# Side-chain swaps in a minibinder against a Treponema protein

The binder covers a largely hydrophobic patch of target helices, bordered by an exposed strand edge and several charged side chains. The target is a transcriptional coactivator p15 (PC4) C-terminal domain-containing protein from Treponema, or possibly one domain of it.

Target sequence: MKAKLTMYNHIGKLCEPNNGYTKEFNLVSWNNREPVYDIRTWNTDHTEWKEGITITHNEMCKFRKLSNDYFSAENTDEKLRSIYISFVSKLKNGSFDENLYNTLFEQLQKRFRRWKLESAIPVRLFQVCIDLLYVLSKDNQLLLQEDLEKIKTAKDEMYGLFMDLD

Starting minibinder, 67 residues: DDEELKARAIRIIKEAAKNGYISTRQFKILFRILRPLADSDDDDDDEAQRQFDFLHDAISRELRQAR

Modelled complex:
């Protein structure tokens, strides 16, 4: 006998459709029971589904905390951007701040190790990488020769970091 | 062909902006396009700079709307 389904909320899709099926995150009631969060794959009209998991409200609260803690990089992403802005400001005023650059580079290294495992780079952080490469590549008549050598070294380090994605 | 490479870079960036992320494979392709522009130190410096300016501006514009 087919399970009785009441779809309380369509929260969202977790992927693009594949062969008429899509993985979704929803709030559903099975067999008139208390609504639960549900992750499973559905056909287009929700008449057929594959095996999935159900998540009670208490489990979802814990999942949210675990997920937020694991992805706490959102705070470090804002810090990364702040460090970048400070570095660029000093560079445009004729000063290559080695401490800011080294901090920025170390933070990028940590992120690239994670991104390599996930095979994905958030566009907001990818933008910092491209912006940094671009600003280091601009002609800057305010910099002293010793700072120009630091830029050359920094670009080599960035190239090495980007190539290490495989 | 420079025009082909620019078009490829823009396609990658438009897809990344739509998805909210760029794959590591797509990033490597984009980096291979950008690296010669970032490294130019010969007679082509002005052309490389103009191409990098163009691409950086296009990337920034597309990603400004990605969030």
């Amino acid at each position: 006998m087919k399970a009785k389904l009441t779809m309380y909320n369509h929260i969202g899709k977790l992927c693009e459709p594949n062969n008429g099926y899509t993985k979704e995150f929803n709030l559903v009631s099975w067999n008139n029971r208390e609504p639960v969060y549900d992750i499973r794959t559905w056909n287009t009209d929700h008449t057929e589904w594959k095996e999935g998991i159900t998540i009670t409200h208490n489990e979802m609260c814990k999942f949210r905390k675990l997920s937020n803690d694991y992805f706490s990089a959102e705070n470090t992403d804002e810090k990364l951007r702040s460090i970048y802005i400070s570095f660029v400001s000093k560079l445009k005023n004729g000063s290559f701040d080695e401490n800011l650059y080294n901090t920025l580079f170390e933070q990028l290294q940590k992120r690239f190790r994670r991104w390599k495992l996930e095979s994905a780079i958030p566009v907001r952080l990818f933008q910092v990488c491209i912006d940094l490469l671009y600003v280091l590549s601009k002609d800057n008549q305010l910099l002293l020769q010793e700072d120009l050598e630091k830029i050359k070294t920094a670009k080599d380090e960035m190239y090495g970091l980007f190539m290490d994605l495989d | 062909d420079d025009e082909e490479l620019k078009a490829r870079a823009i396609r990658i960036i438009k897809e990344a902006a739509k998805n909210g992320y760029i794959s590591t494979r797509q990033f490597k392709i984009l980096f291979r396009i950008l690296r010669p522009l970032a490294d130019s130190d010969d007679d082509d410096d002005d052309e490389a700079q103009r191409q990098f300016d163009f691409l950086h501006d296009a990337i920034s514009r597309e990603l400004r709307q990605a969030r």

None of these binders was made or assayed; structures and binding effects alike are predictions. The binder has three helices and a short strand. Each variant is built from, and compared with, the best design so far, called the parent. Residues are the binder's unless marked as the target's.

## Phe27 to Glu

Can an acid replace this ring in the second helix?

Result: Glu27 is predicted to impair binding severely. Phe27 nestles among target Phe112, Ile121, Phe126, Phe162 and Leu165, whereas the variant cannot be placed reliably on the target. Burying a charge in this oily pocket is probably too costly.

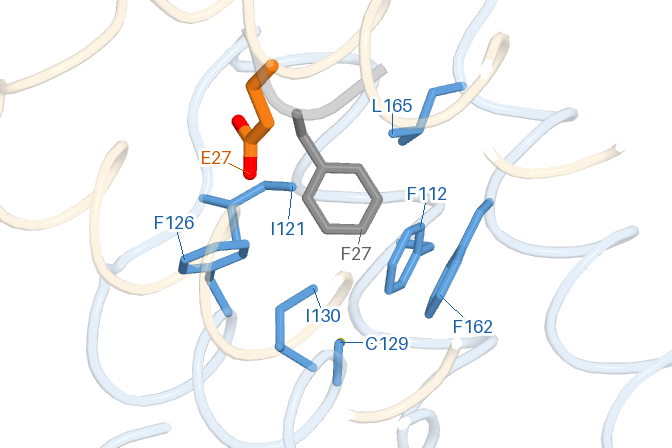
Phe27 to Glu, overlaid on the parent's pose, with the old side chain gray, the new one orange and target residues, including Phe112, Phe126 and Phe162, blue. Throughout, dashed lines are the polar contacts of just the one model drawn; the text counts only contacts that most of the models share.

## Ala38 to Val, His56 to Leu, Arg67 to Lys

What follows from making two helix positions more hydrophobic and changing the last residue?

Result: The variant is a poorer predicted binder. Val38 touches target Ser137 but loses alanine's contact with target Leu133 and backbone hydrogen bond to target Lys155. Leu56 gains target Ile130 but cannot keep histidine's hydrogen bond to target Asp131. Position 67 stays unengaged. Either lost bond could contribute.

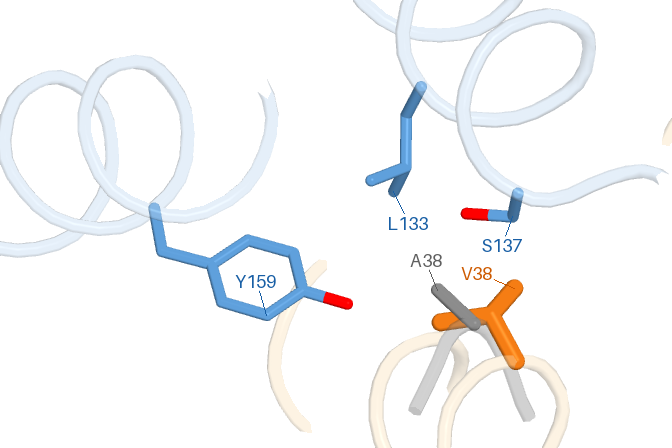
Ala38 to Val beside target Leu133, Ser137 and Tyr159.

## Ile22 to Val, Arg35 to Gln, Ala38 to Val

How does Val38 fare with a smaller strand residue and an uncharged position 35?

Result: The calculation disfavors this combination. Val22 keeps isoleucine's contacts, while Gln35 loses arginine's packing against target Tyr159. Val38 now retains alanine's contacts and adds that tyrosine. Both Val38 variants fare worse, hinting that a branched residue suits this helix position poorly, though neither isolates it.

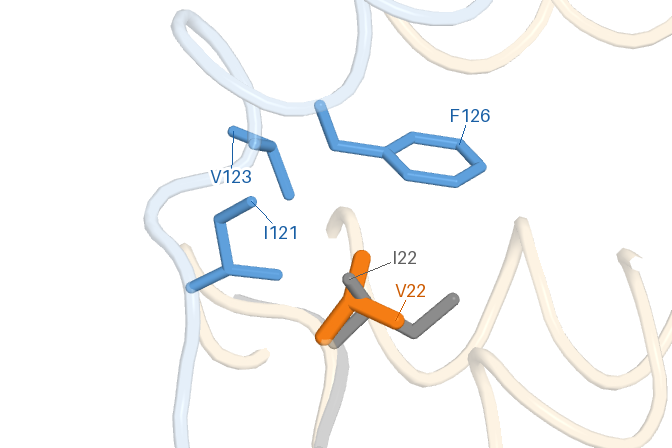
Ile22 to Val with target Ile121, Val123 and Phe126.

## Tyr21 to Ala, Ser23 to Thr, Leu30 to Ile

What if the strand loses a ring, alongside two conservative swaps?

Result: The set is predicted to be neutral. Tyr21 rests on target Ala120, which Ala21 only grazes. Position 23 remains peripheral, and Ile30 still meets target Phe126. The ring seems dispensable, perhaps because the strand pairs through its backbone.

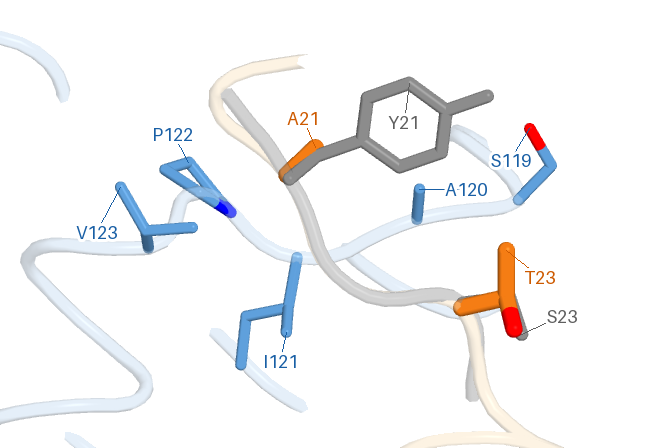
Tyr21 to Ala and Ser23 to Thr along target Ser119 through Val123.

## Lys28 to Leu

What comes of trading a charge in the second helix for a hydrocarbon?

Result: Leu28 is predicted to improve binding, and this variant becomes the parent. Lysine's salt bridge to target Asp166 disappears, but leucine still lies against target Leu165 and Asp166 and also reaches target Met163. The added nonpolar packing plausibly outweighs the ion pair.

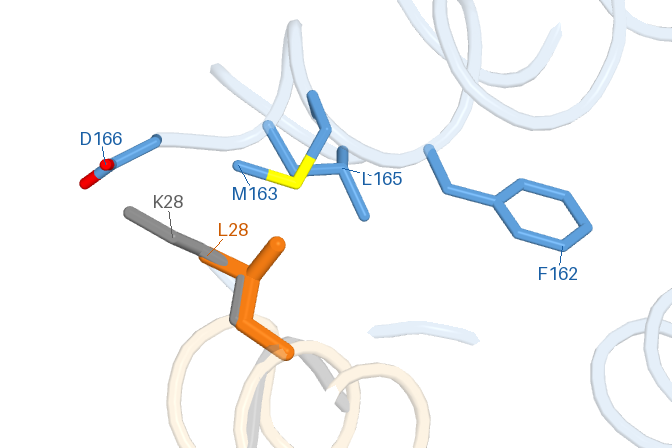
Lys28 to Leu near target Met163, Leu165 and Asp166.

## Phe31 to Val

How does the second helix respond to a much smaller residue here?

Result: Val31 is predicted to be tolerated, without displacing the parent. Phenylalanine spans target Leu133, Tyr159, Phe162 and Met163; valine keeps only target Phe162. Ala16 gains target Phe126 and Leu30 shifts to target Ile130, but the contacts do not fully explain the tolerance.

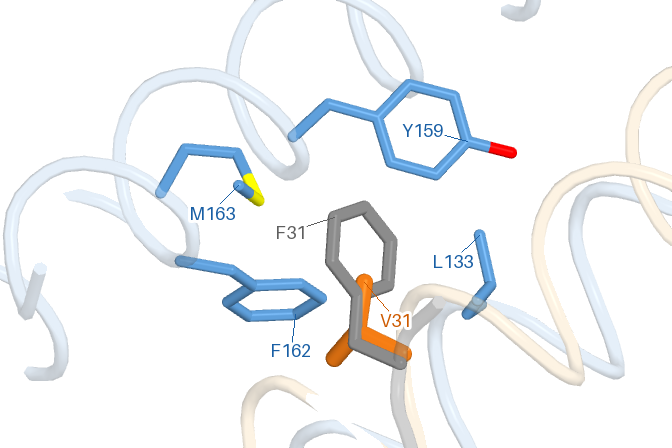
Phe31 to Val among target Leu133, Tyr159, Phe162 and Met163.

## Asp42 to Gly

Does removing an acidic loop side chain matter?

Result: Gly42 is predicted to be neutral. Neither residue makes lasting contact with the target, which probably explains the indifference.

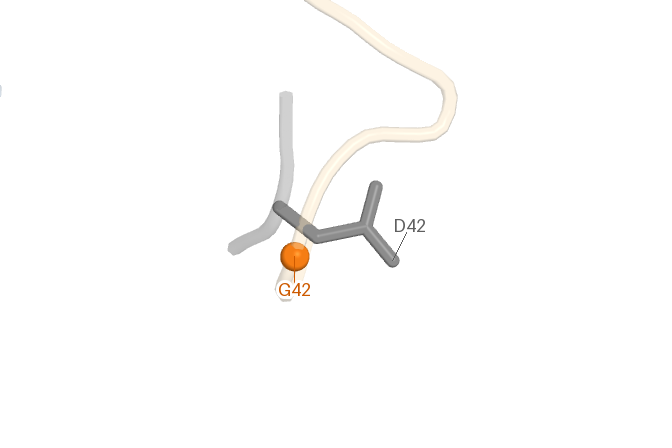
Asp42 to Gly, with no target residue close enough to draw.

## Phe27 to Tyr, Leu28 to Met, Arg67 to Lys

What do three chemically conservative swaps add up to?

Result: Together they are predicted to be highly deleterious. Tyr27 occupies the same pocket but loses the parent's contact with target Cys129. Met28 holds target Met163 while releasing target Leu165 and Asp166. Lys67 presses against the like-charged target Arg124. A buried tyrosine hydroxyl is a plausible culprit, though this variant cannot separate the three.

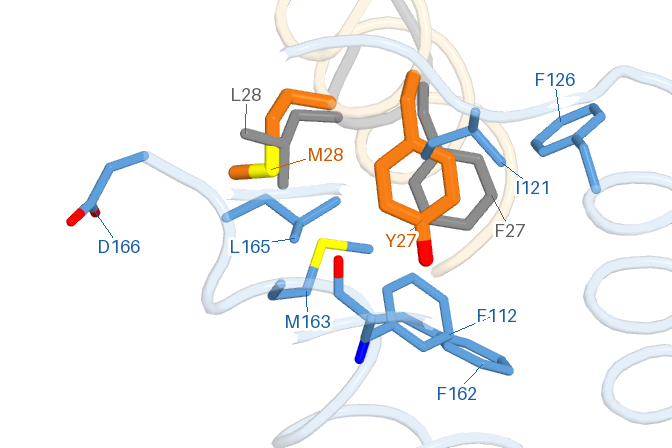
Phe27 to Tyr and Leu28 to Met with target Phe112, Phe126, Phe162 and Met163.

## Arg67 to Gln

What happens when the last side chain loses its charge?

Result: The calculation neither favors nor disfavors Gln67. Arginine sits near target Arg124, while glutamine has no persistent partner. Any repulsion relieved appears minor.

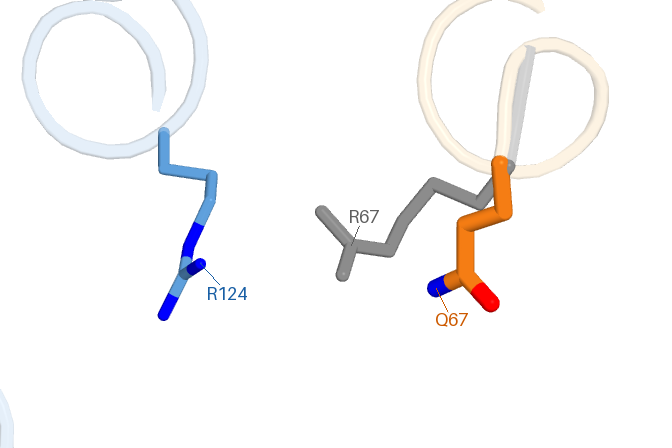
Arg67 to Gln near target Arg124.

## Leu28 to Phe, Leu34 to Ile, Phe52 to Trp

How does reshaping three hydrophobic helix residues play out?

Result: The trio is predicted to be neutral. Phe28 loses target Leu165, and Ile34 only brushes target Ile130. Trp52 keeps target Leu133 and Tyr134 and forms a hydrogen bond to target Ser137. Elsewhere, Tyr21 gains packing while Thr24 loses its backbone bond to target Ser119, so gains and losses may cancel.

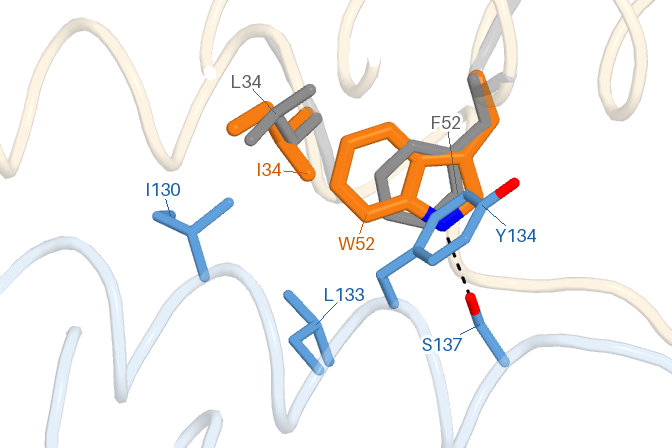
Phe52 to Trp and Leu34 to Ile with target Ile130, Leu133, Tyr134 and Ser137.

## Ile22 to Arg

Can this strand position take a long, charged side chain?

Result: The Arg22 variant is a far poorer predicted binder. The backbone hydrogen bond to target Ile121 and contact with target Phe126 survive, but packing against target Ile121 is lost. Leu63 also leaves target Val123 and Phe126. The charge likely disrupts this hydrophobic cluster.

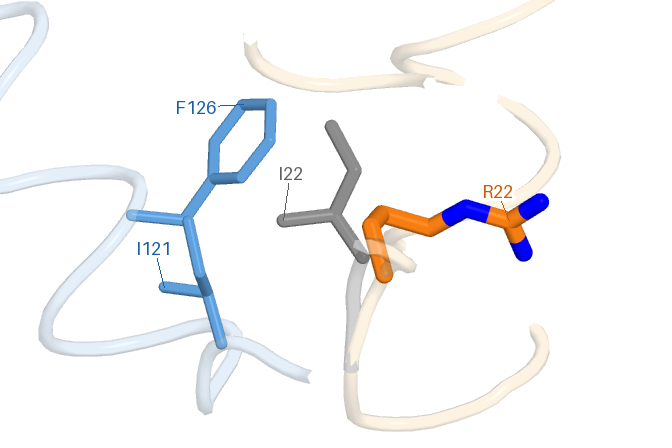
Ile22 to Arg beside target Ile121 and Phe126.

## Arg67 to Glu

What does reversing the last side chain's charge do?

Result: Glu67 is predicted to be neutral. It replaces a like-charge encounter with a salt bridge to target Arg124, but an ion pair at a chain end, probably mobile and hydrated, may be worth little.

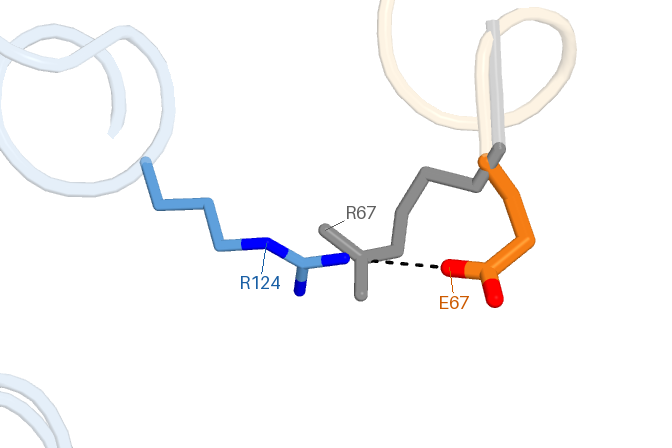
Arg67 to Glu near target Arg124.

## Leu28 to Met

How does methionine fare here on its own?

Result: Met28 is predicted to be tolerated, matching the parent. Like leucine, it touches target Met163, Leu165 and Asp166. Given the tolerance at position 67, this points to Tyr27 as the likely problem in the earlier triple swap.

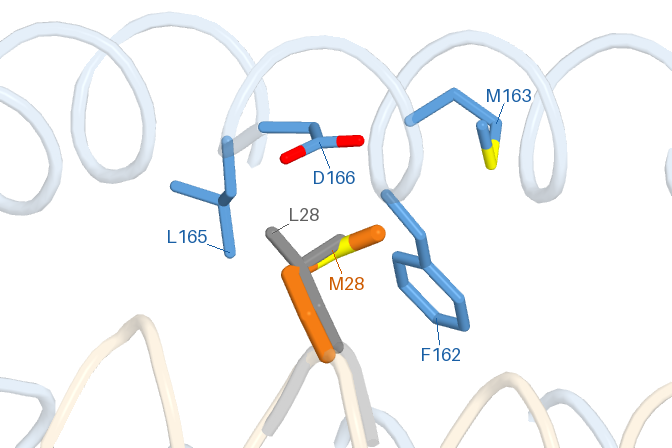
Leu28 to Met with target Met163, Leu165 and Asp166.

## Arg35 to Tyr

Does an aromatic ring suit this part of the second helix?

Result: Tyr35 is neither a gain nor a loss in predicted binding. It leans on target Tyr159 as arginine does. Asp39 loses its hydrogen bond and packing with that target tyrosine, suggesting that these are not essential.

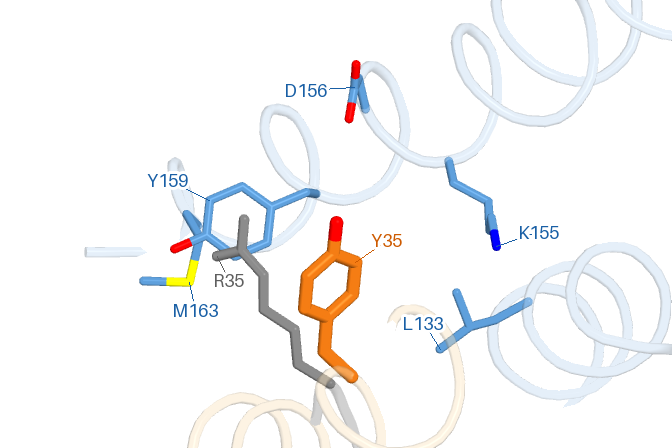
Arg35 to Tyr near target Lys155, Tyr159 and Met163.

## Leu28 to Ile

Does the position of the side chain's branch matter?

Result: Ile28 is predicted to be neutral. It preserves the contacts with target Met163, Leu165 and Asp166, so nonpolar character seems to count for more than exact shape.

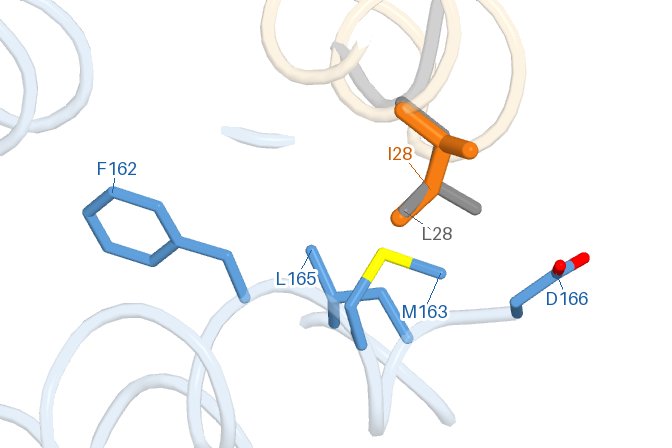
Leu28 to Ile beside target Met163, Leu165 and Asp166.

## Ile13 to Thr, Ile22 to Val, Gln26 to Asn

What follows from shortening side chains in the first helix, strand and second helix?

Result: The combination is predicted to be beneficial and becomes the parent. Thr13 largely withdraws from target Phe126, Val22 keeps isoleucine's contacts, and position 26 stays off the target. Elsewhere, Leu30 gains target Ile130, Leu34 gains target Leu133 and His56 settles against target Asp131, while Leu63 loses target Val123. Smaller residues may let the helices seat differently, but no single swap can be credited, and Val22 also appears in a disfavored variant.

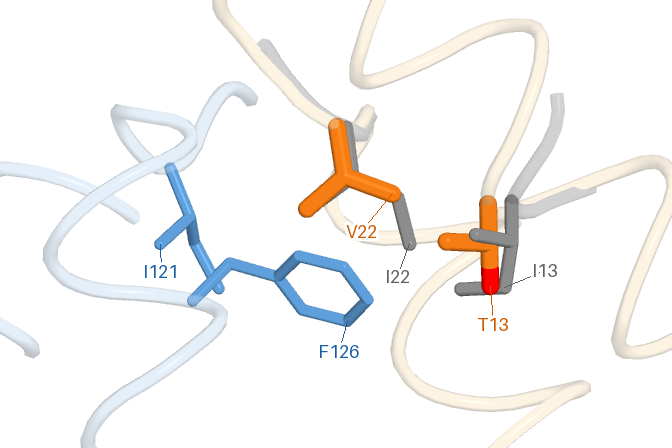
Ile22 to Val and Ile13 to Thr with target Ile121 and Phe126.

## Leu34 to Ile, Ala38 to Glu, Phe52 to Leu

How do a shifted branch, an added acid and a removed ring combine?

Result: They are predicted to be damaging. Ile34 loses target Leu133, and Leu52 loses target Leu133 and Ser137, keeping only target Tyr134. Glu38 retains alanine's contacts and adds target Ser137. Thinner packing around target Leu133, or a charge beside it, could be responsible.

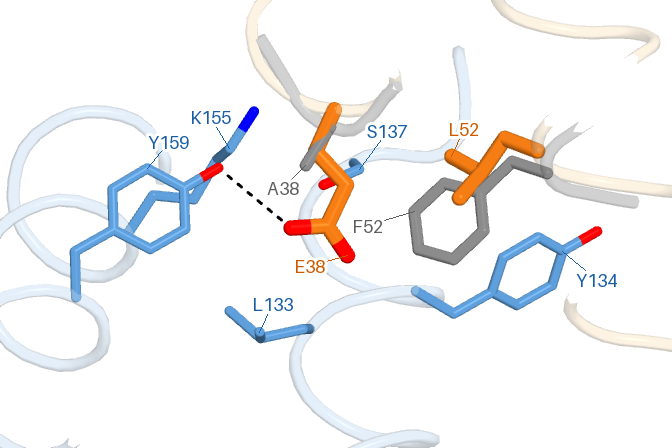
Ala38 to Glu and Phe52 to Leu with target Leu133, Tyr134, Ser137 and Lys155.

## What does this target want from a binder?

The best predicted binder overall carries Lys28 to Leu together with Ile13 to Thr, Ile22 to Val and Gln26 to Asn.

Final sequence: DDEELKARAIRITKEAAKNGYVSTRNFLILFRILRPLADSDDDDDDEAQRQFDFLHDAISRELRQAR

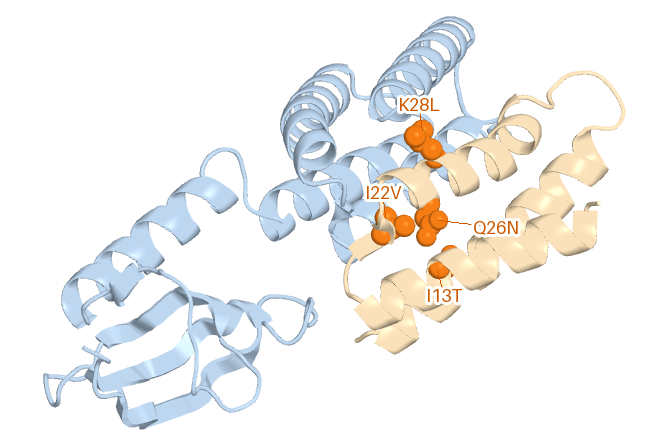
The final complex, with the target pale blue, the binder pale orange and side chains that differ from the start as orange spheres.

The predictions favor backbone hydrogen bonds from Gly20, Val22 and Thr24 to target Val123, Ile121 and Ser119, next to a hydrophobic helix face. They favor phenylalanine at 27 in the pocket lined by target Phe112, Phe126 and Phe162, and valine or isoleucine at 22. At 28, leucine, isoleucine and methionine all reach target Met163 and serve about equally. Leu30, Leu34, a small Ala38 and an aromatic residue at 52 cover the target helix from Phe126 to Ser137, while Asp53 and His56 supply polar contacts.

The calculations argue most strongly against charge at 22 or 27, and probably against a hydroxyl on the ring at 27. Larger residues at 38 appear only in disfavored variants, though always with other swaps. The rings at 21 and 31 seem replaceable, and adjusting charge at 42 or 67 brings no predicted gain.